Mutating a nanobody against a Corynebacterium PTS sugar transporter subunit IIA

Target, subunit IIA: MIIHAPLSGTVTPLAQVPDPVFSAGMVGDGMAVTPPDDAETLHVVAPVSGRLVQVMPHAFAILTPEGPGILVHVGLDTVELEGRGFATHKAKGDQVAAGEEVITVTAGVVREAELSLVCPVVVMDAAGTAIARRADADAAIDSGELLFELS

Starting nanobody: QVQLQESGGGLVQAGDSLRLSCAASGRTFGNLLFGWFRQAPGKEREFVAASNNAPRYADSVKGRFTISRNNAKNTVYLQMNSLKPEDTAVYYCVAPEGFTTDDGVPIYDKSYWGQGTQVTVSS

Predicted starting complex, target first:
């Protein structure tokens, strides 16, 4: 099962995410995408097809048909913005296909708050599911390209 | 507002044991995920141990440290055996805040950190 990049940017290994809980893999294994420093608007899309089991302004989770849950967290500590700079286009319970836009971000709002826009993408039940392939660290990646693949 | 308070640190000799405690107060999320990190002088904060359903440890502490929890007291523990000078650090507990969806998917959003407890291991 392929997990696609939910936005364009630079591939960031999870271990390099500047949040100790994500970088230690406490939430789950995965990868991140760092958007360009000059991006004005981020279009955050579903990385996999499935059912949205949660949608928040700054994060969403998809339950895949195979059973693993996938969390996309838009930026770090962005819950502190209380939705400012974020627009949601989907709701809890919606079925989505990979590539459908879920969240739009006004990047300047996040930068003015001095928060990171790194977007972790993690597998919530990785104890039963291993990552077989990963996009190369520091590579440029477009939305919809392979970020990592589950066995 | 969640507050975490570590205790049980101190000065010990190499080979000694210590048990660290971390008590949580305030609102408690239903997430049982918790962990311990440490920071030696001049170094970055590093992962030590975490537990949700099964404990995980940094390679440097495997077989020597044991993580545990008392859910009734909202308290977590780190049993540290066979201590070495390189274990000298400030130890922090962390409790990631989140919730589990109706479908069993955990959502991580932010973390609460304690103020730390000093562990010093003399050679």
């Amino acid at each position: 099962m392929i997990i696609h990049a939910p936005l364009s940017g630079t591939v960031t290994p999870l271990a390099q995410v500047p949040d100790p809980v994500f970088s230690a893999g406490m939430v789950g294994d995965g990868m991140a995408v760092t958007p360009p420093d000059d991006a004005e608007t981020l279009h955050v899309v579903a990385p996999v097809s499935g059912r949205l089991v949660q949608v928040m302004p700054h994060a969403f989770a998809i339950l895949t048909p195979e059973g693993p849950g996938i969390l996309v967290h838009v930026g770090l500590d962005t819950v502190e913005l209380e939705g400012r700079g974020f627009a949601t286009h989907k709701a809890k319970g919606d079925q989505v296909a990979a590539g459908e836009e879920v969240i739009t971000v006004t990047a300047g709002v996040v930068r003015e708050a001095e928060l990171s826009l790194v977007c972790p993408v993690v597998v919530m039940d990785a104890a039963g599911t291993a990552i077989a392939r990963r996009a190369d660290a520091d590579a440029a990646i477009d939305s919809g390209e392979l970020l990592f693949e589950l066995s | 507002q969640v507050q975490l308070q570590e205790s049980g640190g101190g000065l010990v000799q190499a080979g000694d044991s210590l048990r660290l405690s971390c008590a949580a107060s305030g609102r408690t999320f239903g997430n049982l995920l918790f962990g311990w990190f440490r920071q030696a002088p001049g170094k970055e904060r590093e992962f030590v141990a975490a537990s949700n359903n099964a404990p995980r440890y940094a390679d440097s502490v495997k077989g020597r440290f044991t993580i545990s929890r008392n859910n009734a007291k909202n308290t977590v523990y780190l049993q540290m055996n066979s201590l070495k000078p390189e274990d000298t650090a400030v130890y922090y507990c962390v409790a990631p805040e989140g919730f589990t969806t109706d479908d069993g998917v955990p959502i991580y959003d932010k973390s609460y950190w304690g103020q730390g407890t000093q562990v010093t291991v003399s050679s």

The site centred on a hydrophobic patch of the target: Pro20, Val21, Phe22, Ala24, Met26 and Val27. Binder Leu33, Phe37, Ala50, Val94 and Pro96 gathered around target Met26. The nanobody's CDR3 loop extended across target strand residues Arg51, Val53, Gln54, Met56, Leu63 and Met124, and reached Val79 in a target helix.

Numbering runs sequentially along each chain and follows no antibody scheme. All structures and binding outcomes were computed rather than measured. Each trial modified the best design so far, called the incumbent.

1. Grafting p.Val94Tyr + p.Asp109Thr onto the starting design loosened its predicted grip on the target. In CDR3, Val94 had rested against target Met26, while Asp109 had hydrogen-bonded to target His58 and His73 and touched Val79. The mutant could not be placed reliably, so its contacts were unknown, and neither mutation could be blamed individually.

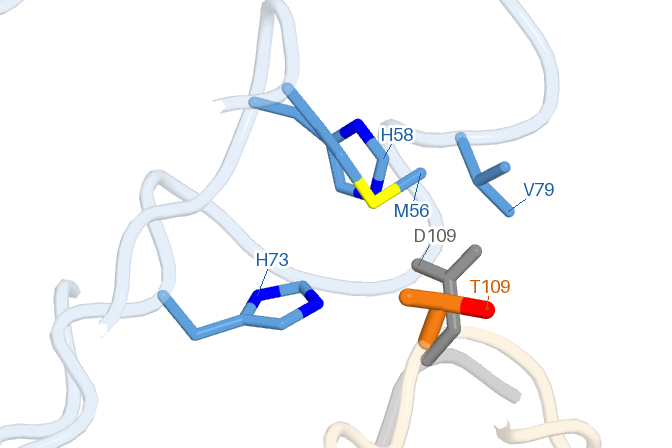
The p.Asp109Thr mutation beside target Met56, His58, His73 and Val79, with the old side chain gray, the new one orange and target residues blue. In every panel, a dashed line is a polar contact in that particular model; the text counts only contacts that most of the models share.

2. In the modelling, p.Val94Phe appeared to compromise binding. The new CDR3 ring kept valine's contact with target Met26 and added Val21, but binder Pro96 lost its hold on both. The larger side chain probably gained its contact at a neighbour's expense, and valine was retained.

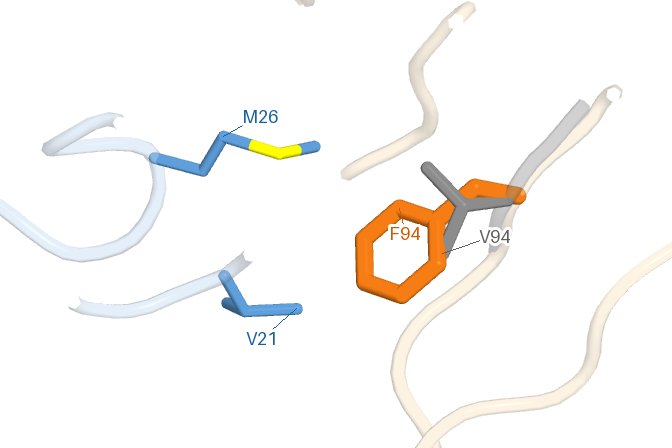
The p.Val94Phe mutation with target Val21 and Met26.

3. Predicted affinity after p.Phe34Leu was essentially unchanged. This CDR1 position only grazed target Met26 with either side chain, which suggested a minor role at the interface. Binder Arg56 gained a contact with the same methionine, to no evident benefit, and the starting design remained the incumbent.

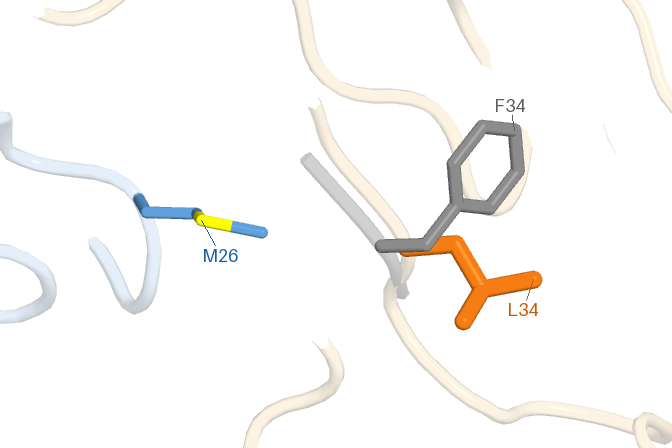
The p.Phe34Leu mutation near target Met26.

4. Following p.Tyr108Arg, modelled binding was about the same. The CDR3 tyrosine had hydrogen-bonded to target Asp19 and lain against Val21, Phe22 and Val27, whereas arginine merely brushed target Val79. Binder Phe99 and Asp103 also lost contacts, including the latter's salt bridge to target Arg51. The contacts did not explain the neutral result, and the mutation was not kept.

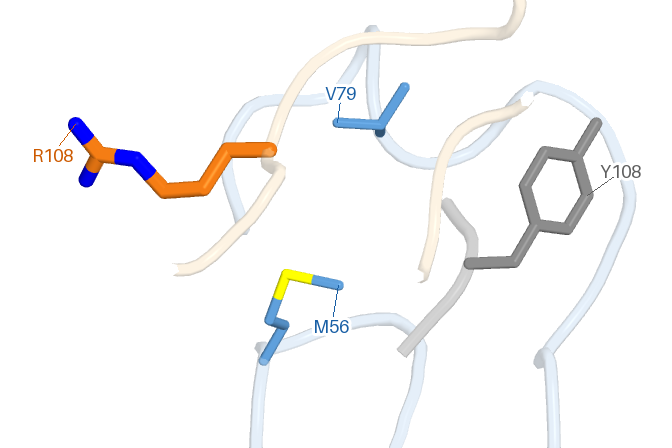
The p.Tyr108Arg mutation with target Met56 and Val79, the old binder superposed on the new pose.

5. With the incumbent as the baseline, p.Gly35Arg + p.Asp103Ser + p.Ser111Asp sharply lowered predicted affinity. Gly35 in CDR1 and Ser111 in CDR3 had skimmed target Met26 and Val21, respectively, while Asp103 in CDR3 had paired with target Arg51. No dependable pose emerged. Placing charges beside the hydrophobic patch and removing a salt bridge were both plausible causes, but could not be separated.

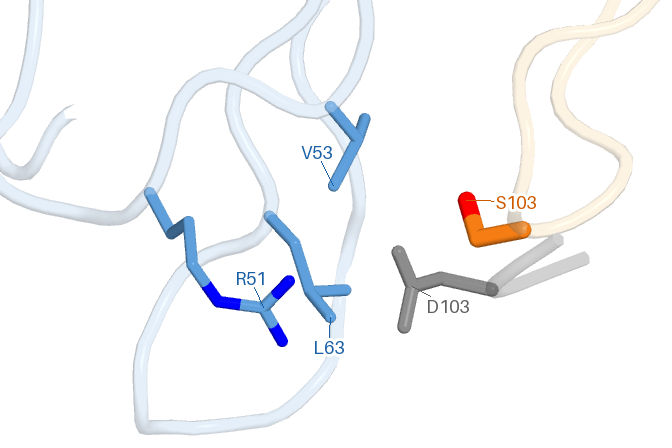
The p.Asp103Ser mutation with target Arg51, Val53 and Leu63.

6. Grafting p.Phe34Met + p.Asp103Glu + p.Asp109Leu onto the incumbent improved its predicted grip, and all three were carried forward. Binder Met34 remained peripheral. Glu103, one methylene longer than aspartate, preserved the salt bridge to target Arg51 and the contacts with Val53 and Leu63, and now also packed against Arg51. Leu109 exchanged the aspartate's hydrogen bonds to target His58 and His73, and its Val79 contact, for nonpolar contact with target Met56. Either CDR3 change might have helped, but none of the three was tested alone.

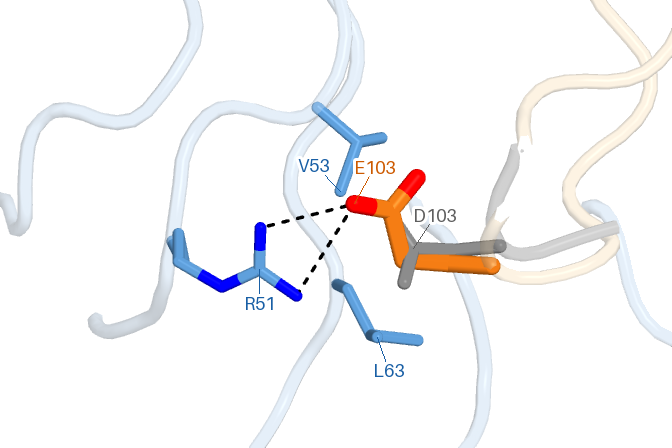
The p.Asp103Glu mutation beside target Arg51, Val53 and Leu63.

7. In the modelling, p.Arg56Leu + p.Pro96Val appeared to boost binding, giving a new incumbent. Arg56 in CDR2, by then hydrogen-bonded to the backbone of target Ala24, became a leucine that scarcely reached target Gly25. In CDR3, replacing proline with valine moved that position's contact from target Met26 to Val21. Valine plausibly suited this nonpolar surface, although the gain belonged to the pair.

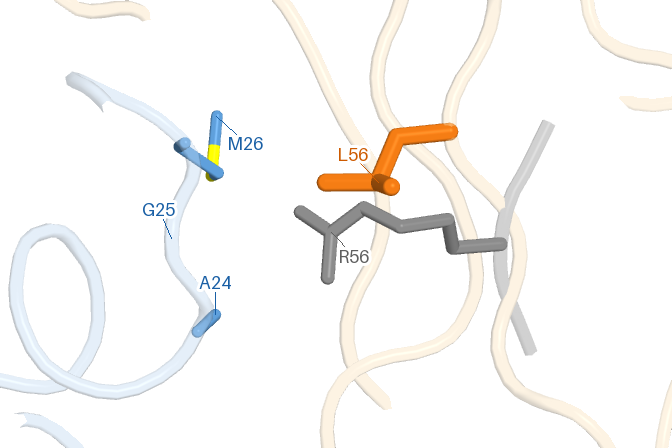
The p.Arg56Leu mutation near target Ala24, Gly25 and Met26.

8. Predicted affinity after p.Leu33Ile + p.Phe99Ser was reduced. Leu33 in CDR1 had sat against target Met26, which isoleucine, branching closer to the backbone, hardly touched. Phe99 in CDR3 had leaned on target Gln54, whereas the small serine found no lasting partner. Either loss of packing could have accounted for the decline, and both mutations were discarded.

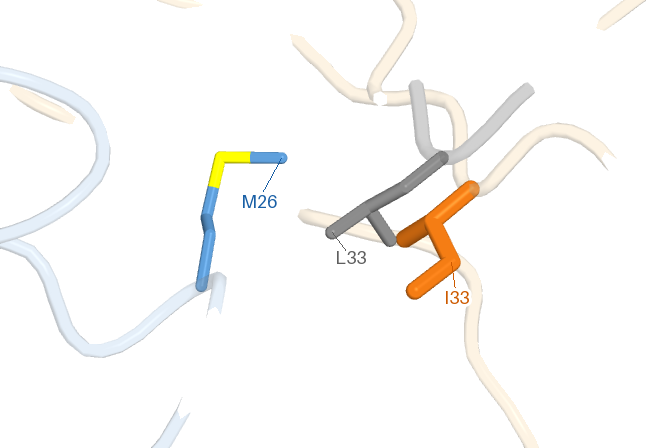
The p.Leu33Ile mutation beside target Met26.

9. Following p.Lys110Arg, modelled binding was enhanced, and the mutant became the incumbent. The CDR3 lysine had by this stage no consistent target contact. Arginine lay against target Val79 and formed a salt bridge with Glu80. Because the charge was conserved, the benefit probably came from arginine's longer reach and its broad guanidinium group, which pairs well with a carboxylate.

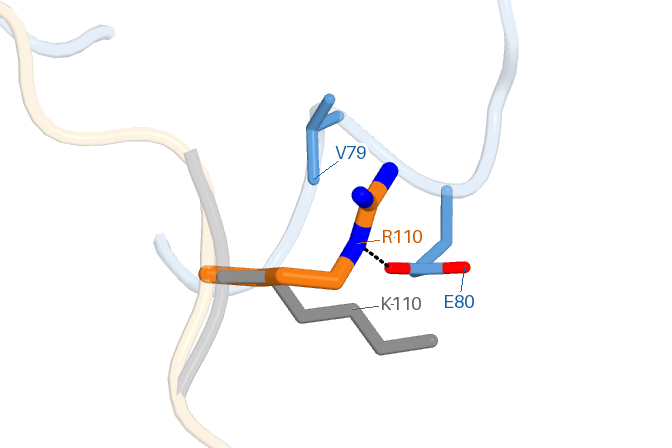
The p.Lys110Arg mutation with target Val79 and Glu80.

10. With the incumbent as the baseline, p.Val105Asp + p.Tyr108Lys + p.Leu109Trp greatly lowered predicted affinity. In CDR3, Asp105 lost valine's packing against target Val53 and Met124, and Lys108 left target Phe22, Val27 and His73 for Val79. Trp109 met target Val27, Leu71 and His73 in place of Met56. Binder Glu103 and Pro106 also lost packing, suggesting that the new charges and added bulk had together unsettled the loop. The set was rejected.

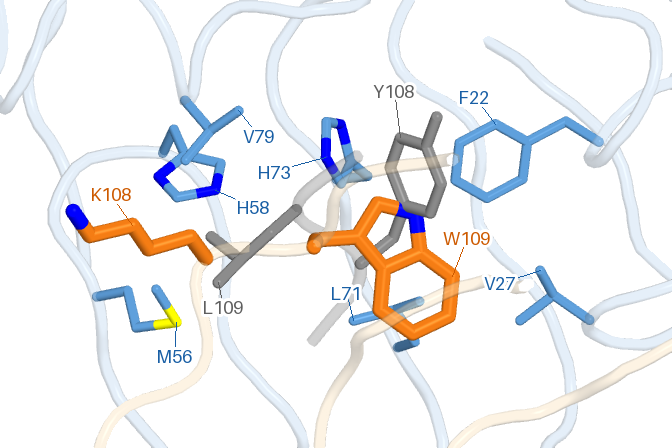
The p.Tyr108Lys + p.Leu109Trp mutations among target Phe22, Val27, Met56, Leu71, His73 and Val79, the old binder superposed on the new pose.

11. Grafting p.Ile107Thr + p.Arg110Tyr onto the incumbent severely loosened its predicted grip. In CDR3, the smaller, more polar Thr107 kept target Gln54 but lost Met56. Tyr110 still touched target Val79 but, being uncharged, could not preserve the Glu80 salt bridge. Binder Phe99 and Val105 also gave up contacts, and a new hydrogen bond from binder Asn52 to the backbone of target Met26 evidently did not compensate.

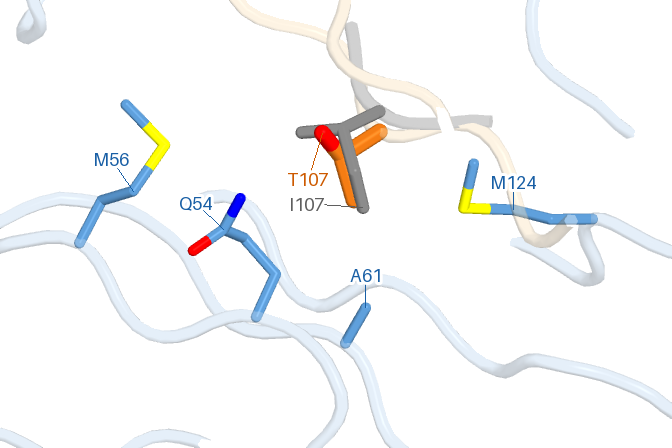
The p.Ile107Thr mutation with target Gln54, Met56, Ala61 and Met124.

12. In the modelling, p.Gly98Thr appeared to be neutral. Neither residue at this CDR3 position engaged the target persistently, which probably explained the tolerance. The hydrogen bond from binder Asn52 to the target Met26 backbone appeared again without a clear advantage, and the incumbent stood.

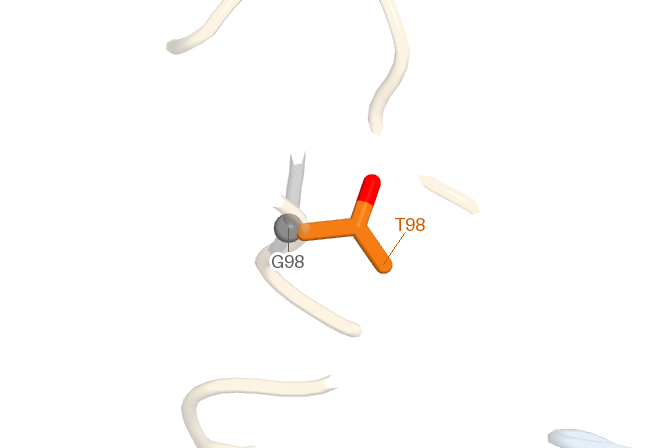
The p.Gly98Thr mutation, with no target residue near enough to draw.

13. Predicted affinity after p.Val94Tyr was greatly reduced. Valine had packed against target Met26, but tyrosine made only glancing contact with it and Val21, and binder Arg110 lost its salt bridge to target Glu80. Tested alone, the tyrosine of trial 1 thus proved unfavorable in this background. Together with trial 2, this suggested too little room for an aromatic ring.

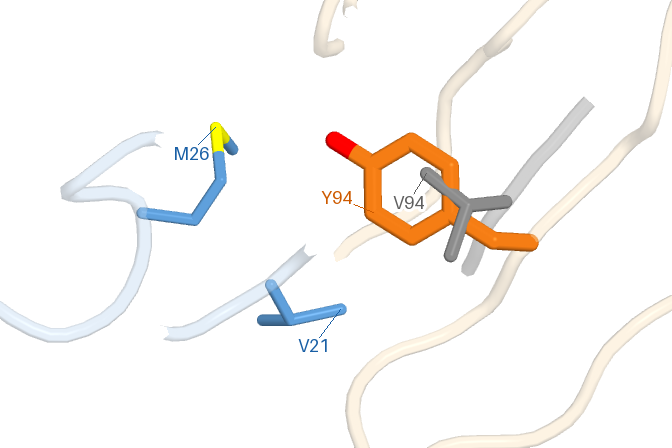
The p.Val94Tyr mutation near target Val21 and Met26.

14. Following p.Glu103Ile + p.Pro106Met, modelled binding was reduced. In CDR3, Ile103 retained the nonpolar contacts with target Val53 and Leu63 but lost both packing and charge pairing with Arg51. Met106 touched target Val27 instead of Met124. Elsewhere, binder Tyr108 gained target Val21, while binder Arg110 slipped off target Val79. The missing salt bridge or the loss of proline's rigidity might have been responsible, and neither mutation was kept.

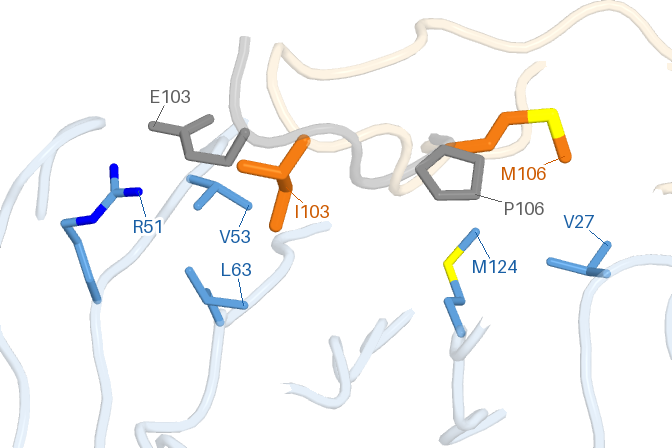
The p.Glu103Ile + p.Pro106Met mutations with target Val27, Arg51, Val53, Leu63 and Met124.

15. With the incumbent as the baseline, p.Ile107Leu + p.Tyr108Met + p.Leu109Pro steeply lowered predicted affinity. Leu107 only brushed target Gln54, Met108 moved to target Ala59 and Leu71, and Pro109 to target Val27 and Leu71, leaving none of these CDR3 residues on target Met56. The pose shifted, and binder Glu103 lost target Arg51 and Val53. Although all three replacements were hydrophobic, their shapes, or proline's backbone constraint, probably altered how the loop sat.

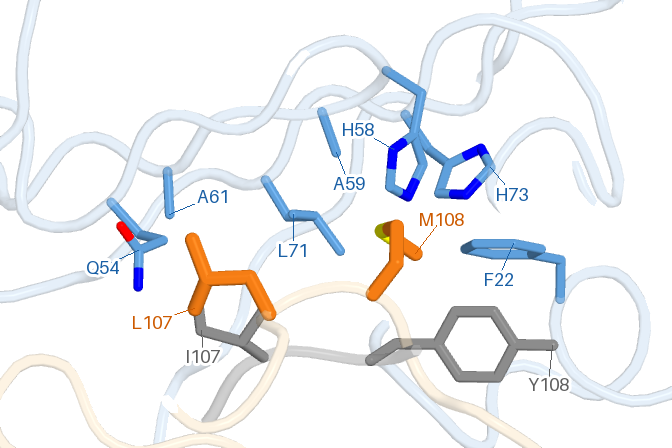
The p.Ile107Leu + p.Tyr108Met mutations among target Phe22, Gln54, Ala59, Leu71 and His73.

The best design was the incumbent from trial 9, which carried p.Phe34Met + p.Arg56Leu + p.Pro96Val + p.Asp103Glu + p.Asp109Leu + p.Lys110Arg. It was predicted to bind far better than the starting nanobody, through a confidently modelled interface.

Final nanobody: QVQLQESGGGLVQAGDSLRLSCAASGRTFGNLLMGWFRQAPGKEREFVAASNNAPLYADSVKGRFTISRNNAKNTVYLQMNSLKPEDTAVYYCVAVEGFTTDEGVPIYLRSYWGQGTQVTVSS

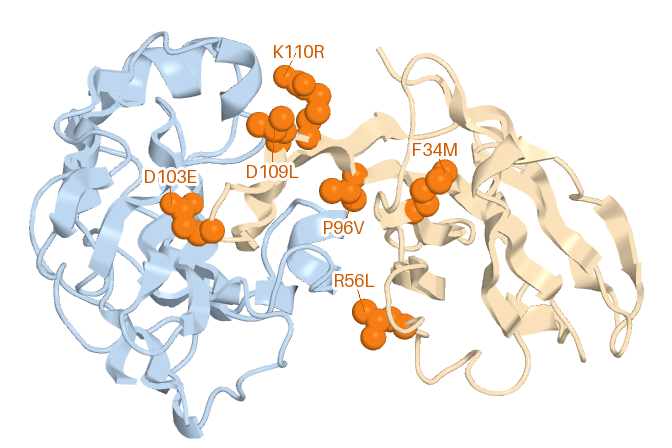
The whole final complex, with the target pale blue, the binder pale orange and side chains that differ from the start as orange spheres.

The predictions favored a largely hydrophobic interface supported by salt bridges. Binder Leu33, Phe37, Phe47 and Val94 surrounded target Met26, while binder Val96 and Trp113 covered target Val21 and Pro20. Along the target strands, the preferred CDR3 offered Thr101 and the nonpolar Phe99, Val105, Pro106, Ile107 and Leu109. Its Tyr108 covered target Phe22, Val27 and His73, although arginine was tolerated there in the starting design. The favored charges were an acid at binder position 103, facing target Arg51, and arginine at 110, facing target Glu80. That arginine was the only gain traced to a single mutation.

The predictions disfavored aromatic residues at binder position 94. Less certainly, because the mutations came in combinations, they also argued against adding charges at positions 35, 105 and 111, shrinking Phe99 or Ile107 to polar residues, removing either salt bridge, or reshaping positions 107 to 109 together.